# Nanobody variants against a neutral zinc metallopeptidase

Target, a neutral zinc metallopeptidase from Alphaproteobacteria: MARKIANAPSTAEMEAMARTALDRLPGRFTAQMGEIVLLVEEWPDKALLEGFGIENPLGLTGVYEGLPLTERSIEHSGTMPDRIRLFRRPILDEWAERGNETLEHLVAHVVIHEVGHHFGLSDEDMHALEDMAG

Starting nanobody, numbered sequentially: DVQLVESGGGLVQAGGSLRLSCAASGFTDNKYTMYWGRQAPGKGREWVSFIRHSGSLTAYASSVKGRFTISRDNAKNTLYLQMNNLKPEDTALYYCAKGYVAISPDRSDSWGQGTQVTVSS

Computed backbone of the complex, before any changes:
Amino acid sequence: MARKIANAPSTAEMEAMARTALDRLPGRFTAQMGEIVLLVEEWPDKALLEGFGIENPLGLTGVYEGLPLTERSIEHSGTMPDRIRLFRRPILDEWAERGNETLEHLVAHVVIHEVGHHFGLSDEDMHALEDMAG
Amino acid sequence: DVQLVESGGGLVQAGGSLRLSCAASGFTDNKYTMYWGRQAPGKGREWVSFIRHSGSLTAYASSVKGRFTISRDNAKNTLYLQMNNLKPEDTALYYCAKGYVAISPDRSDSWGQGTQVTVSS
């Protein structure tokens, strides 16, 4: 059977998938967290791509923005919440390329990777989180 | 568990070439983007190149574009980096990694021991 061609998920639908993935994180990873703003955008902006040295925007599926917990201070706590930015078009392109998992699963792995980056998780913790996502 | 083991580094004169390999073991059937990063003495990690599972998308840091070529052999679960026209500034410990997301050059995570590349002038 050909892959069902439903409308590609909207940014709002992808945001819901990402929110579900965040809600499933074990409490030991979220207990130390402040508020995280989750954003789904169509494409990464030029400045972000230039900062990474990436010419093709399809190469950047997400980014975490904010101070690591080890650098956070009381003075920083009231400035700006940390953000997870997901880039819908790159994510959809990688999903179609891989062709072997649900979009929900791929989005969950992207979110887990960004959380792991933020918290400086050990290899064992990252592998455990990735194994939970499948 | 997943293990990534880099090899192929060494001492080479400027203008020379090396081919790095990254052998992966313990991988599930999940198809991952893989990448190379490097860390020069006294500097943070920087990304070098990445390649999607199928090879359909590759990217290179501007400092290496045109000189380095990433490839992968999915049957052997091996990632390669062909490095040509090497310069002293390419001297670094080179790592491979897997990921679903774009490069995070400031991560201190699960990179293996790496393989040392030293380019003499």

All structures and effects on binding were computed, and none was tested experimentally.

## Design 1: Arg52 to His, Ile103 to Leu

These changes were a predicted downgrade from the starting nanobody, the initial reference. In CDR2, Arg52 had formed a salt bridge with target Asp93 and a hydrogen bond to the target Leu58 backbone, while Ile103 in CDR3 grazed target Phe52. The variant could not be placed reliably, perhaps because histidine is shorter and mostly uncharged.

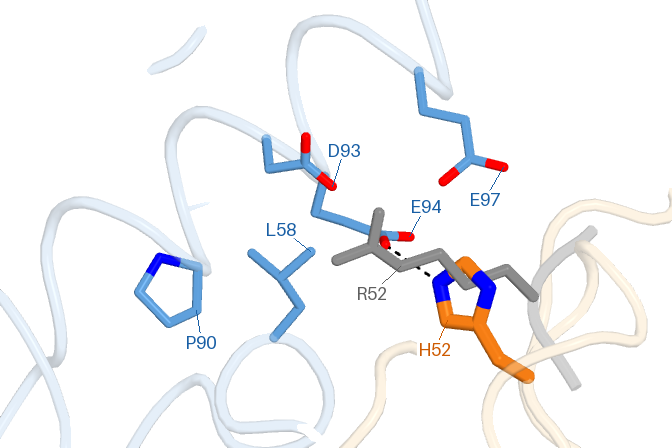
Arg52 (old side chain, gray) to His (new, orange), with target Leu58, Asp93, Glu94 and Glu97 (blue). These views use one predicted model apiece and draw its polar contacts as dashes; the text follows the consensus of the predictions, so the two can differ.

## Design 2: Arg52 to Gly, Ser56 to Ala

Predicted binding deteriorated with this pair. It removed both the arginine's charge and the CDR2 hydroxyl that had hydrogen-bonded to target Glu97. No dependable complex emerged, and either loss could have contributed.

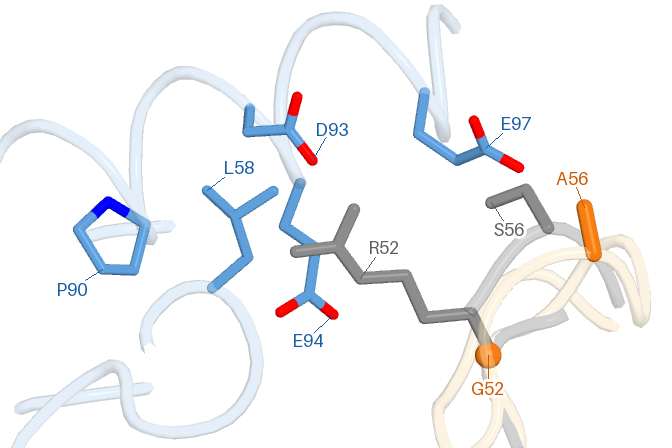
Arg52 to Gly and Ser56 to Ala, overlaid on the reference pose near target Asp93 and Glu97.

## Design 3: Lys31 to Tyr, Arg52 to Val

For modelled binding, these changes were harmful. Lys31 in CDR1 had bonded to target Arg98 through its backbone, which tyrosine could in principle preserve, whereas valine could not replace the Arg52 salt bridge. The new contacts remained uncertain.

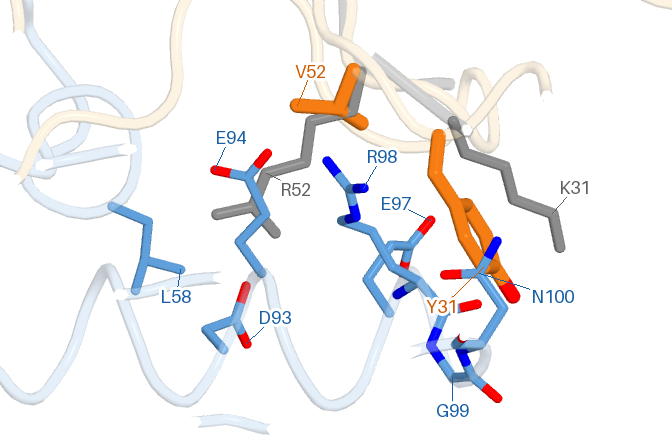
Lys31 to Tyr and Arg52 to Val, overlaid on the reference pose near target Asp93 and Arg98.

## Design 4: Ser104 to Asp, Arg107 to Ile

These CDR3 changes left an about equally good predicted binder and were not kept. Asp104 gained a hydrogen bond to target His117 as binder Asp106 lost one, possibly an even trade. Ile107 still lay against target His117 but lacked the arginine's contact with His113.

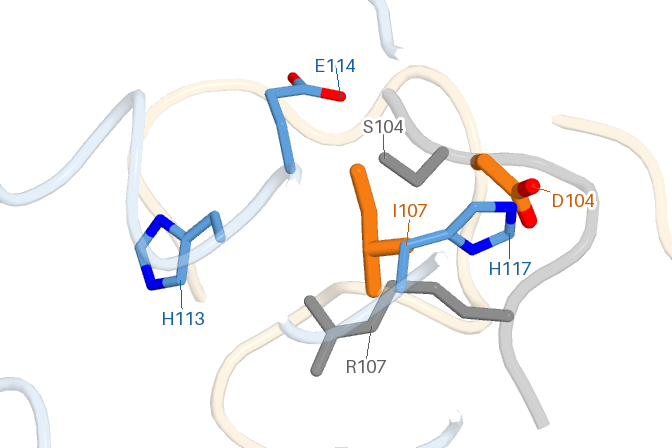
Ser104 to Asp and Arg107 to Ile near target His113 and His117, with the old binder superimposed.

## Design 5: Tyr100 to Ala, Pro105 to Ala, Ser110 to Ala

With these CDR3 alanines in place, predicted binding was weaker than for the reference. Tyr100 had rested against target Arg98, Leu106 and His109, and Pro105 against target Phe52; Ser110 had no consistent partner. Lost packing was a plausible cause, although the variant's placement was unresolved.

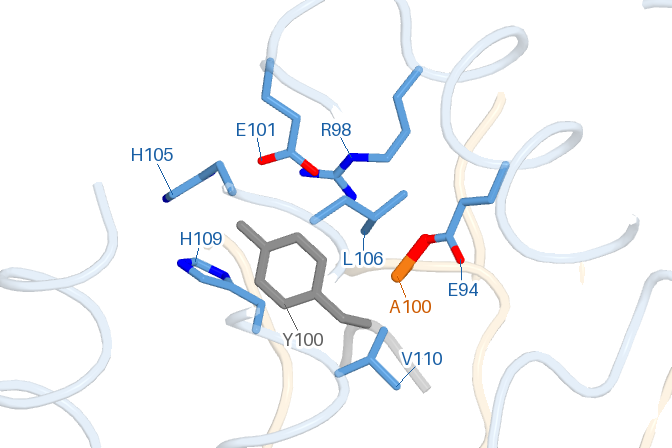
Tyr100 to Ala beside target Arg98, Leu106 and His109.

## Design 6: Phe50 to Gly, Tyr100 to Arg

Computed affinity declined with these changes. Glycine removed the CDR2 ring that had covered target Gly59, and arginine introduced a positive charge where tyrosine had met target Arg98. Without a trustworthy pose, either explanation remained tentative.

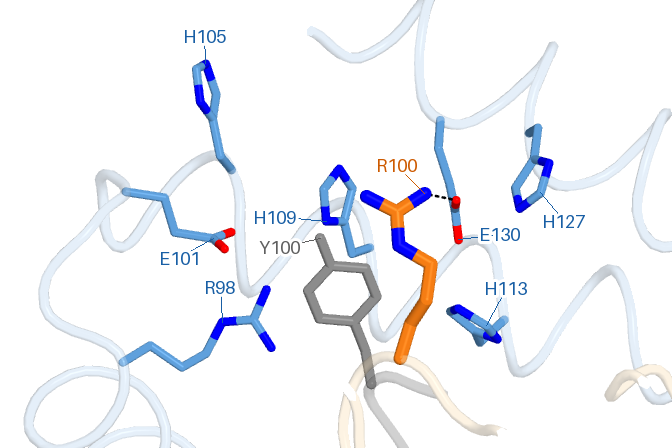
Tyr100 to Arg among target Arg98, Glu101 and His109.

## Design 7: Ala102 to Thr, Arg107 to Ser

This CDR3 pair was a predicted upgrade and became the reference. Thr102, like alanine, only brushed the target around Gly59 and Thr61. Ser107 gave up most of the arginine's packing against target His113 and His117, and binder Asp106 lost its hydrogen bond to the latter. These contacts did not explain the gain.

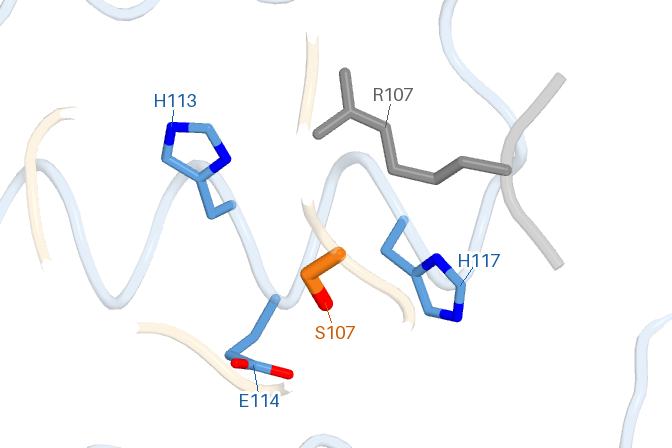
Arg107 to Ser near target His113, Glu114 and His117, with the old binder superimposed.

## Design 8: Lys31 to His, Tyr100 to His

Modelled binding deteriorated with the two histidines. His31 hydrogen-bonded to target Asn100 and the Arg98 backbone. Binder His100 still reached target Arg98 and His109 but lost the tyrosine's packing and hydrogen bond with Glu101, suggesting that the smaller ring filled the site less well.

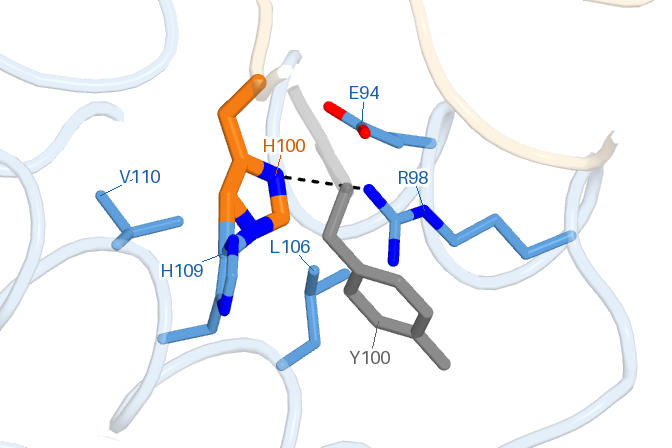
Tyr100 to His near target Arg98 and His109, with the old binder superimposed.

## Design 9: Asp106 to Arg, Ser107 to Asp

These CDR3 changes were predicted to harm binding. Arg106 leaned on target His117 as aspartate had, while Asp107 lost the serine's faint contact with it. Such small differences offered no clear explanation.

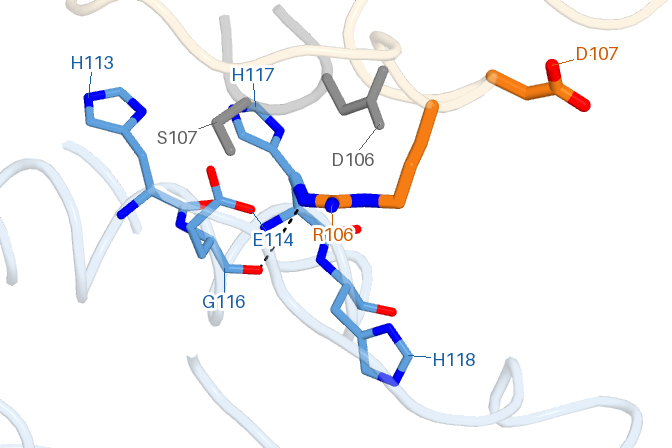
Asp106 to Arg and Ser107 to Asp near target Glu114 and His117, with the old binder superimposed.

## Design 10: Ser56 to Val, Gly99 to Ala

This pair made a stronger predicted binder, which became the reference. Val56 forfeited the hydrogen bond to target Glu97, and CDR3 position 99 still had no lasting contact. Elsewhere, binder Arg52 gained a salt bridge with target Glu94, and binder Val101 met target His109. The benefit may have been indirect, perhaps through alanine stiffening the loop.

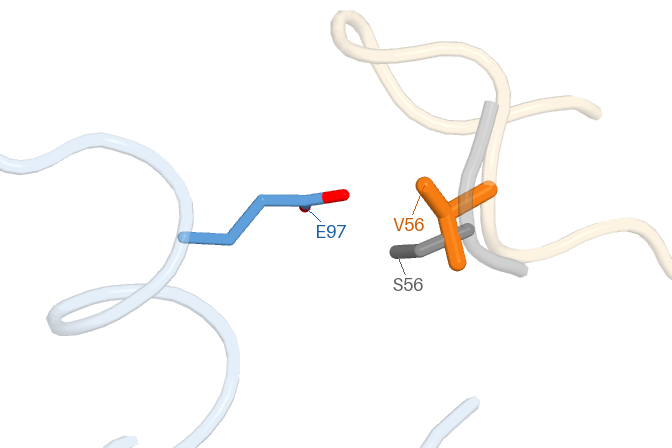
Ser56 to Val beside target Glu97.

## Design 11: Lys31 to Trp, Tyr100 to Ser

With these changes in place, predicted binding was far weaker. In the reference, Lys31 had formed a salt bridge with target Glu101, while Tyr100 hydrogen-bonded to target Arg98 and Glu101 and lay against His105 and His109. No reliable complex was obtained, plausibly because both the charge and the tyrosine ring were gone.

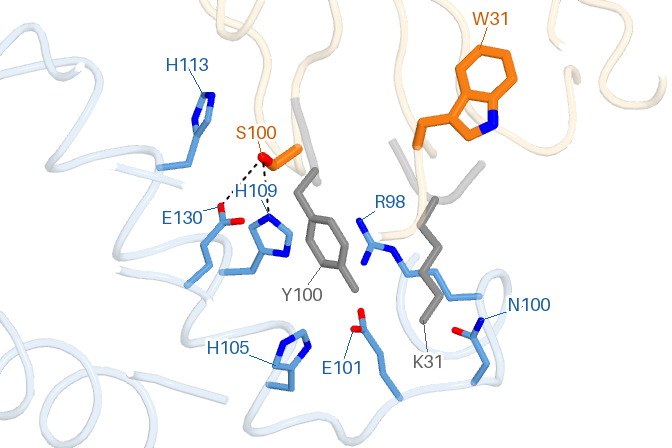
Lys31 to Trp and Tyr100 to Ser near target Arg98, Glu101 and His109.

## Design 12: Val56 to Ser, Ser107 to Ala, Ser108 to Pro

Computed affinity improved, making this design the reference. Ser56 recovered its hydrogen bond to target Glu97. Ala107 stayed against target His117 but lost a hydrogen bond to Glu114, and Pro108 dropped a glancing contact with target His117. The restored bond or a more rigid CDR3 could have helped.

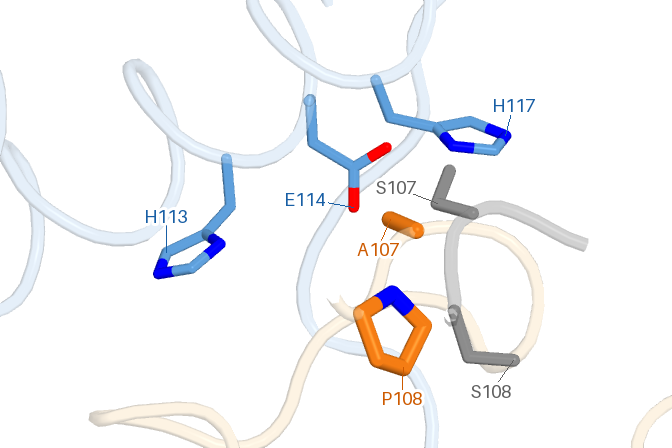
Ser107 to Ala and Ser108 to Pro near target Glu114 and His117.

## Design 13: His53 to Asp, Tyr100 to Asp

The two aspartates were a predicted downgrade. His53 in CDR2 had packed against target Glu97 and Arg98, whereas Asp53 brought a like charge near that glutamate. Asp100 hydrogen-bonded to target His109 and His113 but lost much of the tyrosine's packing and approached target Glu130. Repulsion probably contributed.

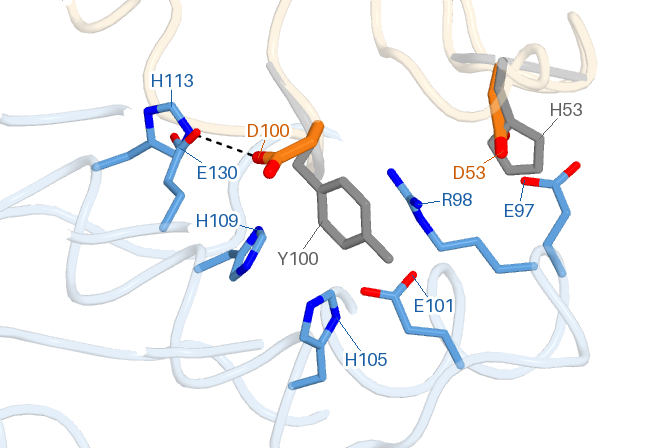
His53 to Asp and Tyr100 to Asp among target Glu97, His109 and Glu130.

## Design 14: Ala107 to Thr, Asp109 to Tyr

For modelled binding, these CDR3 changes were beneficial, and the design became the reference. Binder Asp109 had sat near the like charges of target Asp123 and Glu130. Tyrosine instead packed against target His113, Asp123, Met126, His127 and Glu130, hydrogen-bonding to the last. Replacing repulsion with packing probably helped, though Thr107, still against target His117, was not tested separately.

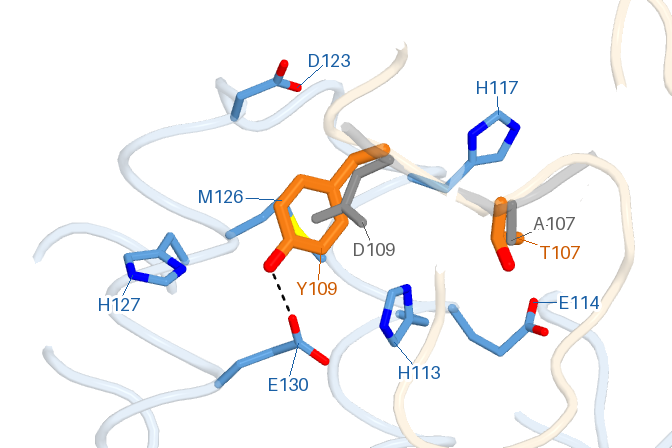
Ala107 to Thr and Asp109 to Tyr among target His117, Asp123, His127 and Glu130.

## Design 15: Tyr100 to Gln, Ile103 to Asn, Tyr109 to Met

These changes left a far weaker predicted binder. Gln100 kept a backbone bond to target Arg98 but lost the side-chain hydrogen bonds to target Arg98, Glu101 and His105. Met109 merely skimmed target Asp123. A new hydrogen bond from Asn103 to target His113 apparently could not offset losing both rings.

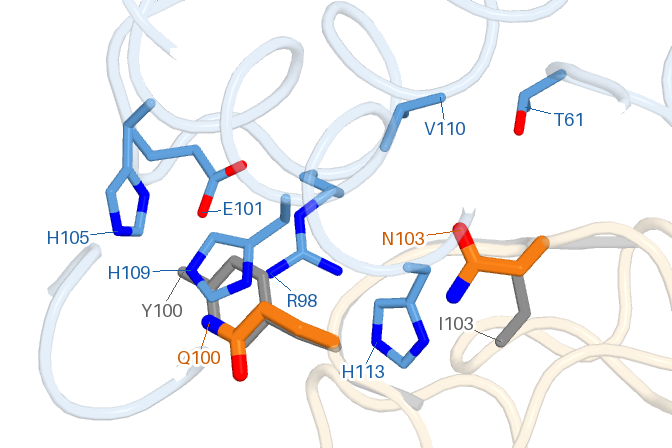
Tyr100 to Gln and Ile103 to Asn near target Arg98, His109 and His113.

## Design 16: Thr102 to Gly, Thr107 to Ser

With both threonines replaced, expected binding was weaker. Gly102 retained backbone bonds to target Thr61 and Glu94 but lost the hydroxyl's bond to Glu94 and the packing against target Gly59. Ser107 still contacted target His117. Binder Tyr100 also lost hydrogen bonds, perhaps reflecting a looser loop.

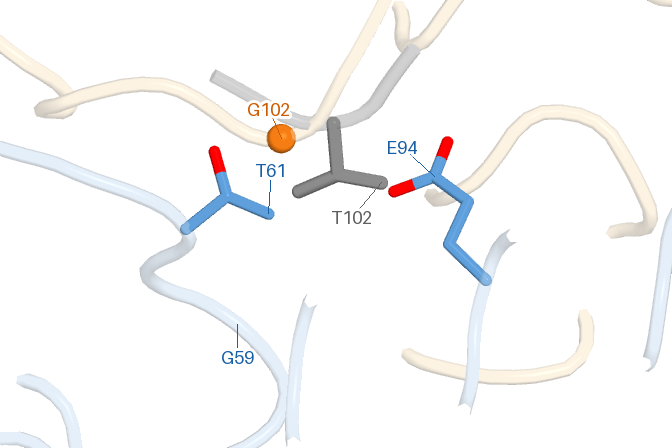
Thr102 to Gly beside target Gly59, Thr61 and Glu94.

## Design 17: Phe50 to Leu, Arg52 to Ala, Ser56 to Asp

Computed affinity declined steeply with these CDR2 changes. They removed the ring over target Gly59 and the salt bridges to target Asp93 and Glu97, and put an acid where serine had bonded to Glu97. Charge mismatch was a likely factor, although no convincing pose was found.

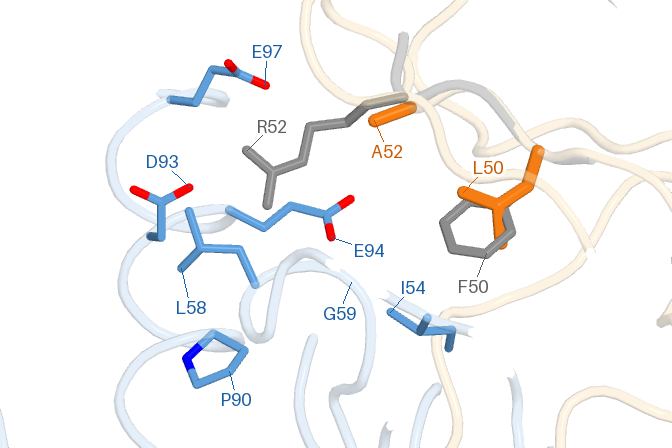
Phe50 to Leu and Arg52 to Ala, overlaid on the reference pose near target Gly59, Asp93 and Glu97.

## Combined changes: Gly99 to Ala, Ala102 to Thr, Arg107 to Thr, Ser108 to Pro, Asp109 to Tyr

Design 14 ranked best, with a confidently modelled interface and far better predicted binding than the start.

Its sequence: DVQLVESGGGLVQAGGSLRLSCAASGFTDNKYTMYWGRQAPGKGREWVSFIRHSGSLTAYASSVKGRFTISRDNAKNTLYLQMNNLKPEDTALYYCAKAYVTISPDTPYSWGQGTQVTVSS

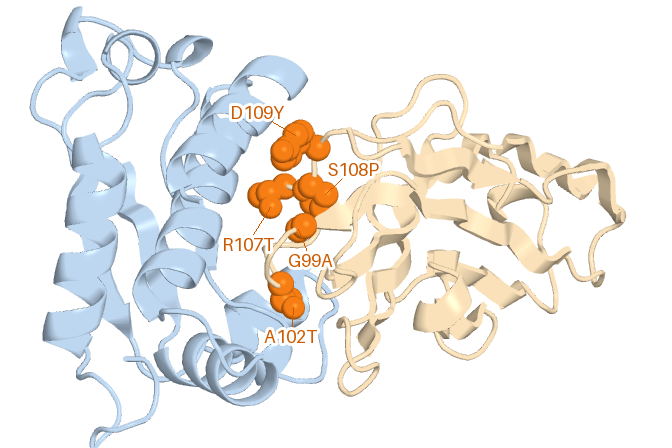
The final complex, with the target pale blue, the binder pale orange and side chains differing from the start as orange spheres.

The predictions favored a binder with a long, positive Arg52 facing the target's acidic Asp93, Glu94 and Glu97, supported by small hydroxyl side chains at binder positions 54 and 56. In CDR3 they favored tyrosines, which combine broad packing with hydrogen bonding: Tyr100 against target Arg98, Glu101, His105 and His109, and Tyr109 against target Met126, His127 and Glu130. The best design also used hydrophobic Val101 against target Leu106 and Val110, and the Thr102 hydroxyl against target Glu94, while binder position 107 accepted several small residues.

Because changes were always combined, these individual preferences remained inferences. The predictions argued against replacing Arg52 or either tyrosine, trimming position 102 to glycine, and placing acidic side chains beside the target's carboxylates.